User: The target is an HTH cro/C1-type domain-containing protein from Pseudomonadota, possibly just one domain of it: MTISGAGIRRMRLLRSMKQEHLAELLGVNQATVSRWERDQLALSGEQAAKLERIFAAPRHAAADAALKRLVEDSVRPVHLICDRTHRLLSASRPRQAEWRAPLGAFLGRSLFSYASAEIAAAEQSLEERGWHEGRLSSLTLDTGANGNALLPIAAGRVTWERIMLSDGSTGRLVTTIG

The starting design is a 66-residue minibinder: MKKKLTEEERKKVYKKAKELLEKNRDRLKELGLIEDEEGFIQFWIAAAAAGVDLDFIEKYIKRLLQ

The two are predicted to dock like this:
């Protein structure tokens, strides 16, 4: 399947995506994306397949875009994940500064494998607390360090908060408070 | 409430985590839910030392793959 440069630009703009963001997702520089969009450079088969997967991914509604911006602009270390899968949806700049890789390496990927043991234990407790039914919508816990070189978690205190996303699914805000 | 795992307990967790990984490897990687296979196993060993039940590992993986 072949997508034109104008097609790439249209799909990117419909998703409110900057050229540099698309470049980051594809592992190329912004100039490469610009050339693709102007039909001045051909995509490899592998690049085209990756692009198709990016444009096939669901896009959150405008209300969730505002939530993601507020999280991103927060002065506190906070991030927003899908409650069920732990997929990263947004992170504040202080949270991003803790990481040893750019945001694009984690965005849309589950962060659960980076959890500390204490976070995994807290996750196990959620069912008996009624979290999944919404009977508990906020939880504060103490975590140890995870020892991960790429996404380090420092020992400290965090708060989890349920928040409803526009598609009816549940998000979780994860805020460091101590 | 963190406890040391006995060697037998650690082997049980290793075997369970490896079994779940082998059963679901392609889907977990395709969905971006695991970073690397040894890291996946070591994560669950640490979680068990912190008191996570062996049965929860399977429940959690099934929930992720719904």
């Amino acid at each position: 399947m072949t997508i034109s440069g104008a097609g790439i630009r249209r799909m990117r703009l419909l998703r409110s995506m900057k050229q540099e963001h698309l470049a980051e997702l594809l592992g190329v520089n912004q100039a490469t994306v610009s050339r693709w969009e102007r039909d001045q450079l051909a995509l490899s088969g592998e690049q085209a397949a990756k692009l198709e997967r990016i444009f096939a991914a669901p896009r959150h509604a405008a209300a969730d875009a505002a939530l993601k911006r507020l999280v991103e602009d927060s002065v506190r270390p906070v991030h927003l994940i899908c409650d069920r899968t732990h997929r990263l949806l947004s992170a504040s700049r202080p949270r991003q500064a803790e990481w040893r890789a750019p945001l694009g390496a984690f965005l849309g990927r589950s962060l659960f494998s980076y959890a500390s043991a204490e976070i995994a234990a807290a996750e196990q407790s959620l069912e008996e607390r009624g979290w999944h039914e919404g009977r508990l919508s906020s939880l504060t816990l103490d975590t140890g360090a995870n020892g991960n070189a790429l996404l380090p978690i420092a020992a400290g205190r965090v708060t989890w908060e349920r928040i409803m996303l526009s598609d009816g699914s549940t998000g979780r805000l994860v805020t460091t408070i101590g | 409430m963190k406890k040391k795992l006995t060697e037998e307990e650690r082997k049980k967790v290793y075997k369970k985590a490896k079994e779940l990984l082998e059963k679901n490897r392609d889907r977990l990687k395709e969905l971006g839910l695991i970073e690397d296979e040894e890291g996946f196993i070591q994560f669950w060993i640490a979680a068990a030392a912190a008191g996570v039940d062996l049965d929860f590992i399977e429940k959690y993986i099934k929930r992720l793959l719904q």

Where do they meet?

Expert: The binder's Phe43, Trp44 and Tyr60 gather around target Phe112. Its Ala50, Val52, Asp53 and Phe56 follow the target helix from Ala117 to Gln124, while its Arg63 and Leu64 reach the loop containing target Arg84. All structures and binding changes here are computed predictions, not measurements.

User: Taking this binder as the reference, what does Tyr60His do?

Expert: It is predicted to weaken binding. Tyr60, in the binder's third helix, rests against target Phe112 and Glu123. The variant cannot be placed reliably, but a smaller, more polar ring may cover Phe112 less well.

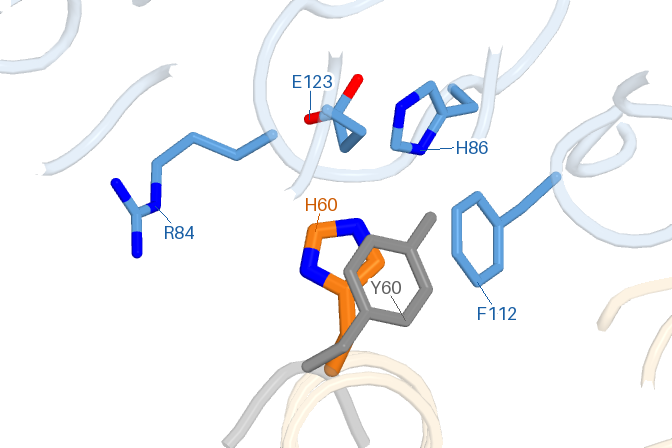
Tyr60His near target Arg84, His86, Phe112 and Glu123, with the old side chain gray, the new one orange and target residues blue. Only one of the repeated predictions is pictured each time, with dashes for its possible hydrogen bonds; the text counts only contacts that most of the models share.

User: And Tyr60Ala?

Expert: The complex is predicted to be greatly destabilized. Its arrangement is uncertain, though a methyl group would presumably leave a gap where the ring meets target Phe112 and Glu123.

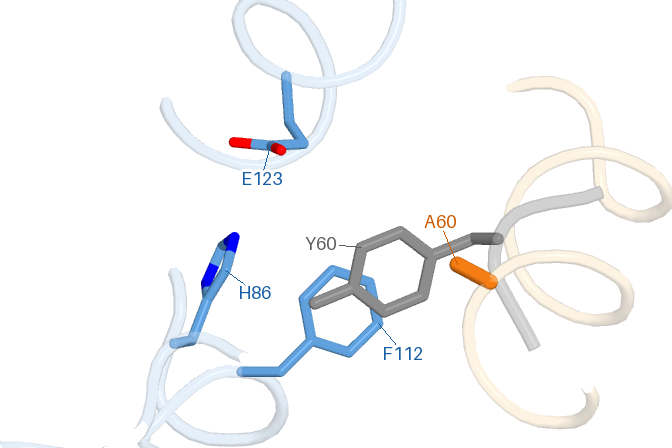
Tyr60Ala with target His86, Phe112 and Glu123.

User: What about Arg63Val, in the same helix?

Expert: Binding is predicted to weaken sharply. Arg63 lies against target Arg84 and His132. No dependable placement emerges for valine, which probably lacks the reach and also suits helices less well.

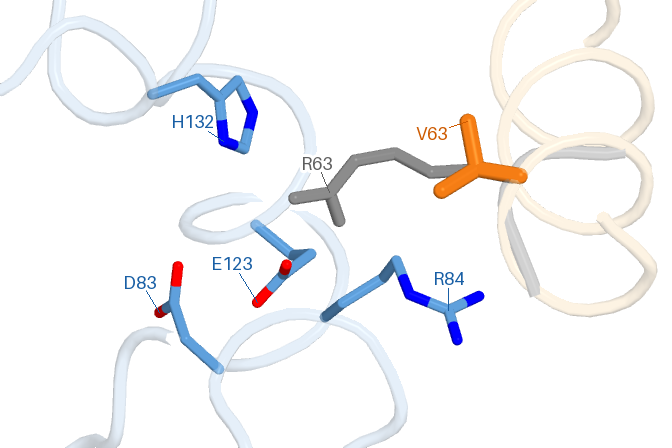
Arg63Val, overlaid on the earlier pose, with target Asp83, Arg84, Glu123 and His132.

User: How does Glu35Leu fare?

Expert: It is predicted to destabilize the complex. Glu35, in a binder loop, has no consistent partner in this reference, whereas leucine touches target Arg109. That contact may not repay losing a negative charge near an arginine.

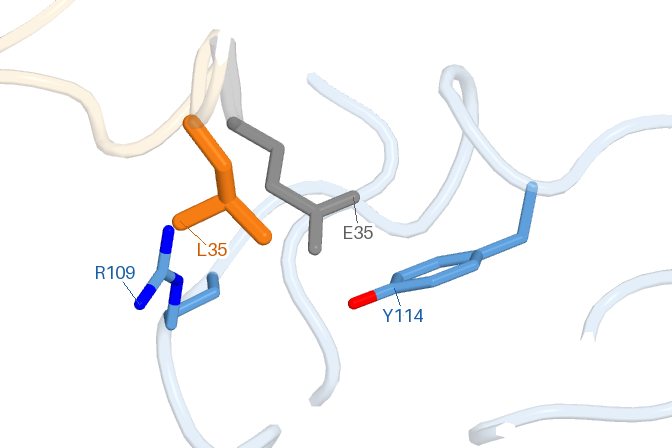
Glu35Leu with target Arg109 and Tyr114.

User: What happens with Phe43Gly?

Expert: Predicted binding is essentially unchanged, so the reference stays. Phe43, in the second helix, contacts target Phe112, Ser113 and Ala115, and glycine keeps none of this. The ring apparently contributes less than its contacts suggest.

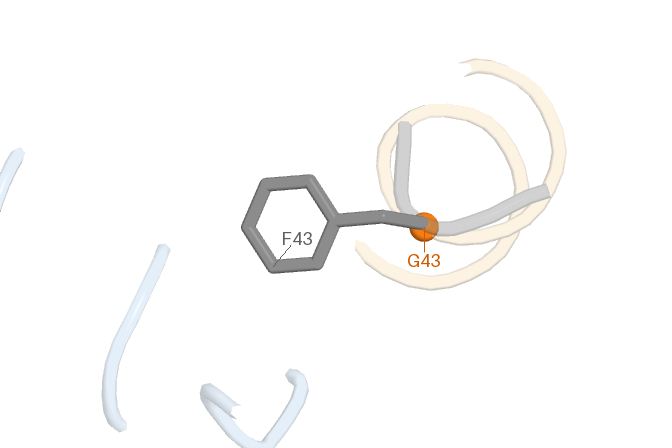
The binder's Phe43Gly mutation in close-up.

User: And Gly51Ser?

Expert: This is predicted to weaken binding greatly. Gly51 only grazes target Gln124, and the variant's position is unclear. The loop may need a backbone shape that glycine adopts most easily.

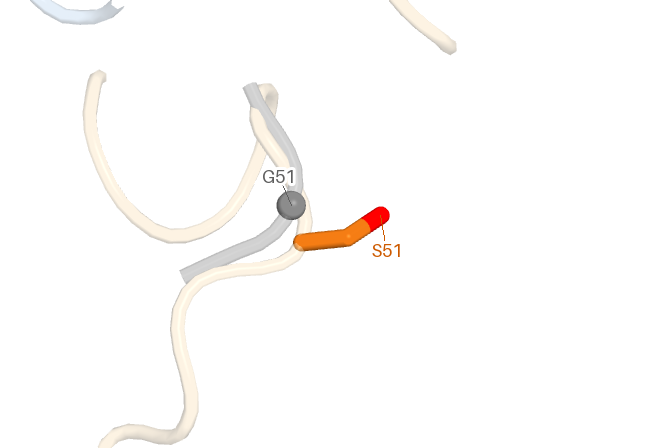
Gly51Ser, overlaid on the earlier pose.

User: What does Tyr60Leu do?

Expert: It is predicted to destabilize the complex severely, leaving no trustworthy arrangement. Leucine is hydrophobic but branched, so the space by target Phe112 and Glu123 may call for a broad, flat ring.

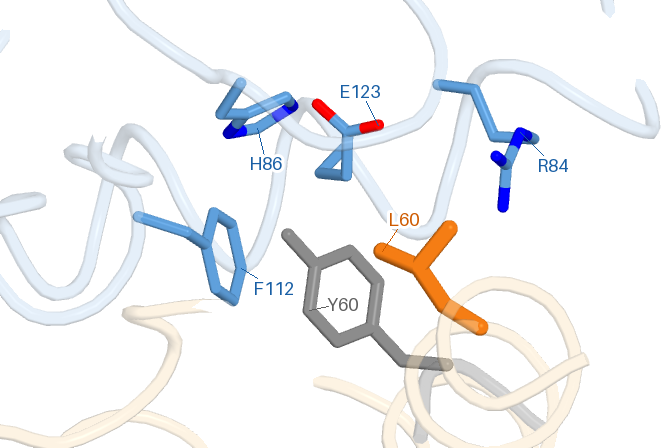
Tyr60Leu, overlaid on the earlier pose, with target Arg84, His86, Phe112 and Glu123.

User: How about Phe43Tyr?

Expert: The added hydroxyl is predicted to weaken binding. Tyrosine keeps target Phe112 and Ala115 but loses Ser113. Since glycine is tolerated, the cost more likely comes from accommodating the hydroxyl than from the missing contact.

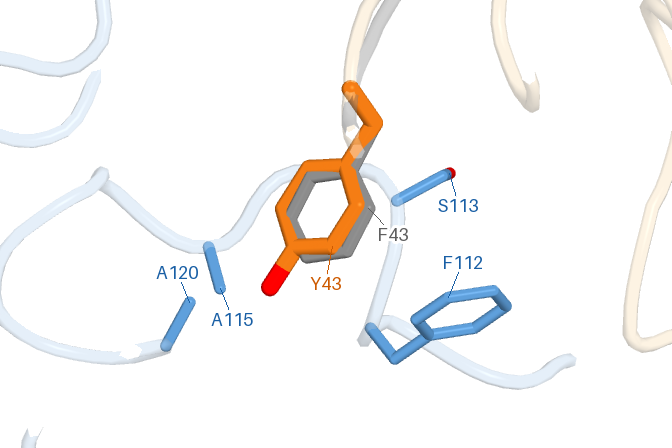
Phe43Tyr with target Phe112, Ser113, Ala115 and Ala120.

User: And Ala47Ser?

Expert: Predicted binding weakens a great deal. Ala47, in the second helix, just brushes target Ala120. The variant's placement is unresolved, but a hydroxyl may be unwelcome in this nonpolar spot.

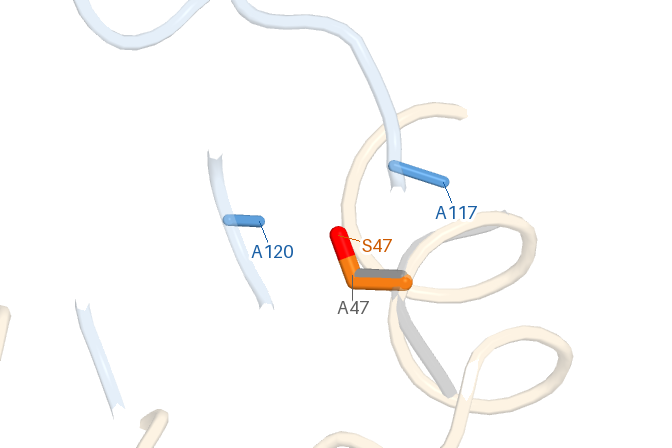
Ala47Ser, overlaid on the earlier pose, with target Ala117 and Ala120.

User: What does Leu31Lys do?

Expert: It is predicted to strengthen binding, and this variant becomes the reference. Either residue at this first-helix position hydrogen bonds to target Arg87 through its backbone. Binder Leu33 now also touches Arg87, so the benefit may be indirect.

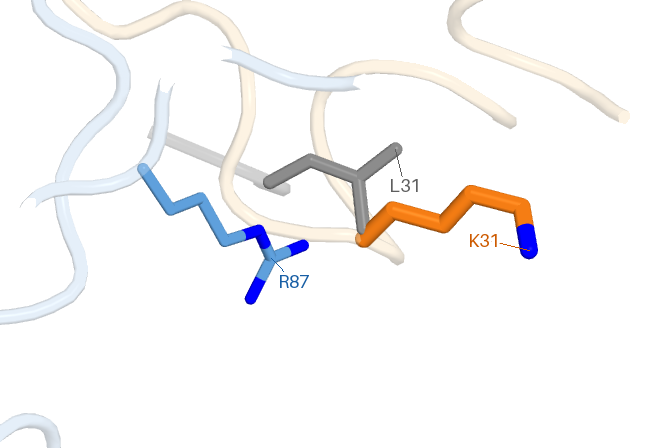
Leu31Lys with target Arg87.

User: How does Gln66Thr compare with that?

Expert: The complex is predicted to be much less stable. Both terminal residues merely skim target Arg84. Binder Arg63 loses touch with target His132, though that hardly explains so large an effect.

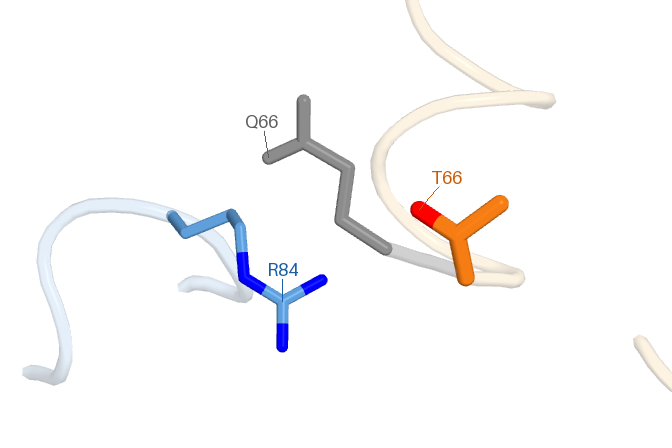
Gln66Thr with target Arg84.

User: What about Glu35Tyr?

Expert: It is predicted to weaken binding substantially. In the current reference, Glu35 forms salt bridges with target Arg10 and Arg109, which tyrosine trades for contact with target Tyr114. Binder Leu33 also loses target Arg87, and binder Arg63 loses target Arg84 and His132.

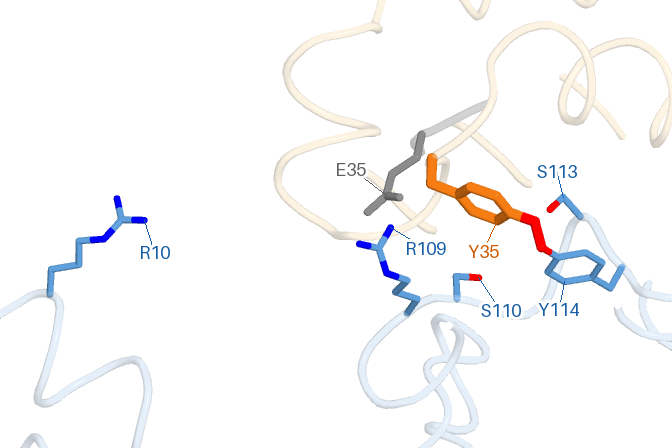
Glu35Tyr with target Arg10, Arg109, Ser110, Ser113 and Tyr114.

User: And Glu35Ile?

Expert: This is predicted to destabilize the complex strongly. Isoleucine meets target Phe106, Arg109 and Tyr114, but cannot form salt bridges. The binder shifts, parting its Trp44 from target Phe112 and bringing its Arg63 near the like charge of target Arg84. All three replacements suggest that position 35 needs its charge.

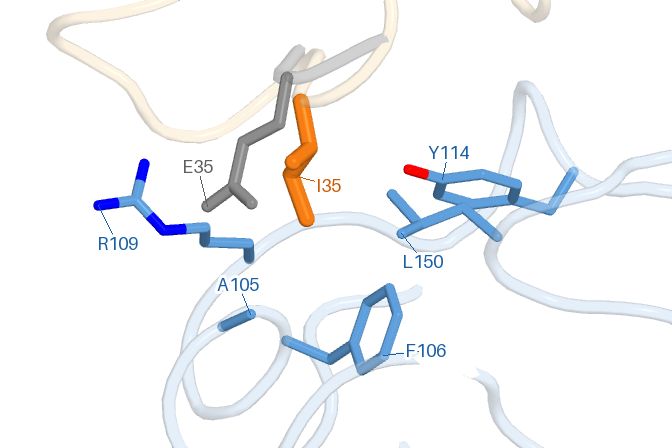
Glu35Ile with target Ala105, Phe106, Arg109, Tyr114 and Leu150.

User: What does Lys2Arg do?

Expert: It is predicted to stabilize the complex, giving a new reference. Lys2 has no lasting contact, while arginine forms a salt bridge with target Glu118, perhaps helped by its broad guanidinium group. The binder shifts, gaining a backbone hydrogen bond from its Gly51 to target Gln124 but losing its contacts with target Arg87.

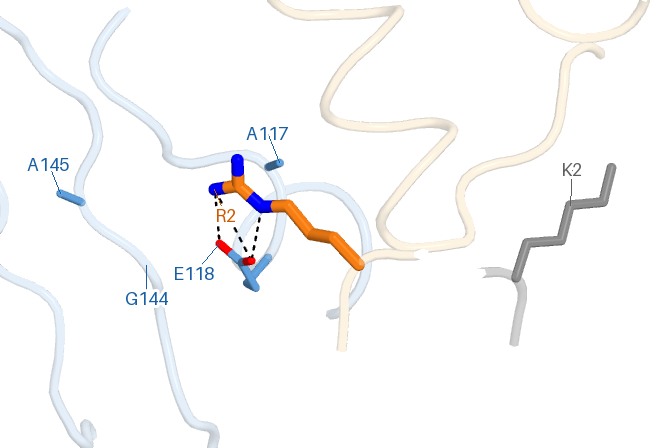
Lys2Arg with target Ala117, Glu118, Gly144 and Ala145.

User: How does Tyr60Phe fare?

Expert: Binding is predicted to strengthen, so the mutation is kept. The ring still meets target Phe112 and Glu123, giving up the hydrogen bond that Tyr60 makes to target His86 in the preceding reference. Binder Lys59 gains a salt bridge with target Glu127, and binder Gln66 a hydrogen bond to target Arg84. The ring seems to matter more than the hydroxyl.

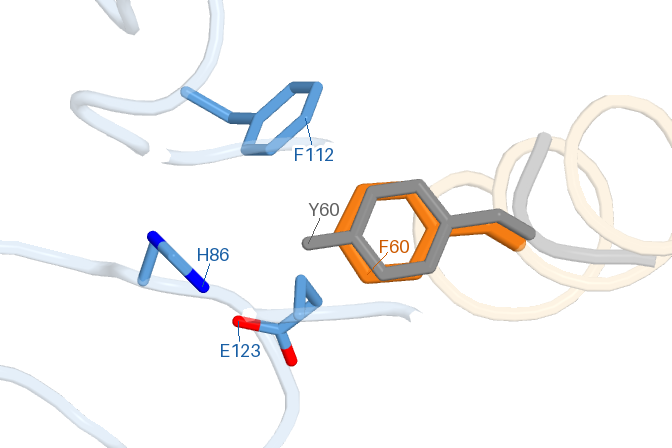
Tyr60Phe with target His86, Phe112 and Glu123.

User: And Phe60Leu from there?

Expert: It is predicted to weaken binding greatly. Leucine retains target Phe112 but not Glu123, and binder Trp44 loses Phe112 too. Despite new contacts elsewhere, this again points to a need for a large ring.

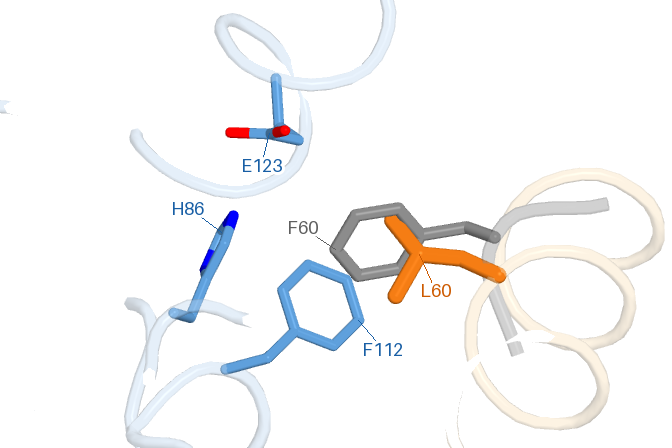
Phe60Leu with target His86, Phe112 and Glu123.

User: What about Phe43Met?

Expert: It is predicted to stabilize the complex and joins the reference. Methionine keeps target Phe112 and Ala115, exchanging Ser116 and Ala120 for Ser113. Binder Arg2 gains a hydrogen bond to the backbone of target Ala145, and binder Lys31 regains target Arg87, although the Lys59 salt bridge goes. A flexible chain may fit here more comfortably than a rigid ring.

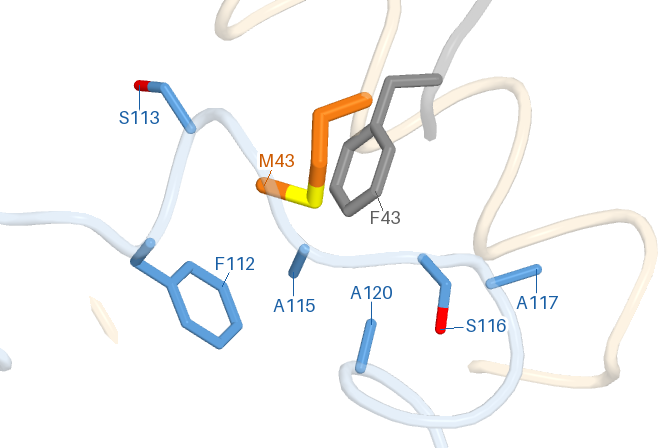
Phe43Met with target Phe112, Ser113, Ala115, Ser116, Ala117 and Ala120.

User: And Arg2Lys?

Expert: Reverting is predicted to weaken binding, so arginine stays. Arg2 touches target Ala117, pairs with Glu118 and hydrogen bonds to the Ala145 backbone, whereas lysine only grazes Glu118. Positive charge alone seems insufficient.

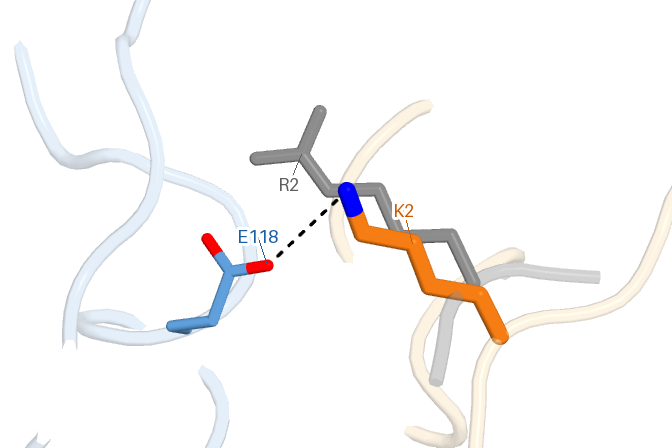
Arg2Lys with target Glu118.

User: Which design comes out best overall?

Expert: The one combining Leu31Lys, Lys2Arg, Tyr60Phe and Phe43Met: MRKKLTEEERKKVYKKAKELLEKNRDRLKEKGLIEDEEGFIQMWIAAAAAGVDLDFIEKFIKRLLQ

It is predicted to bind far more strongly than the starting design, and its interface is modelled with confidence.

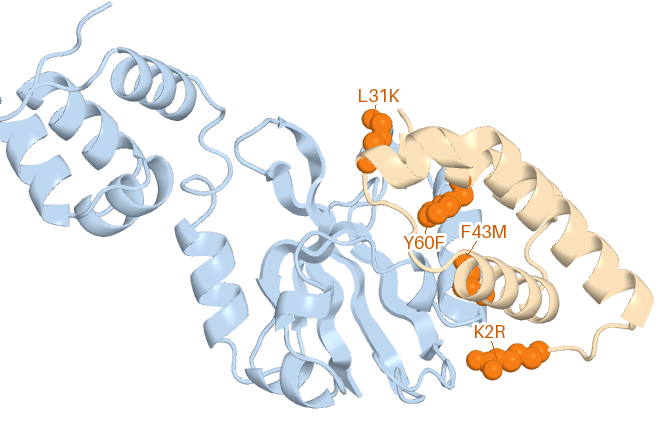
The final complex, with the target pale blue, the binder pale orange and the changed side chains as orange spheres.

User: So what does this target want from a binder?

Expert: The predictions favor a hydrophobic cluster around target Phe112: phenylalanine at binder position 60, flexible methionine at 43, and Trp44, which is untested. Around it, they favor binder Arg2 for target Glu118, binder Glu35 for target Arg109, and binder Arg63 for target Asp83, Arg84 and His132. Lysine is preferred to leucine at 31, and Ala47, Gly51 and Gln66 are worth keeping despite their light contacts.

They argue against smaller or nonaromatic residues at 60, hydrophobic ones at 35, tyrosine at 43, serine at 47 or 51, valine at 63 and threonine at 66.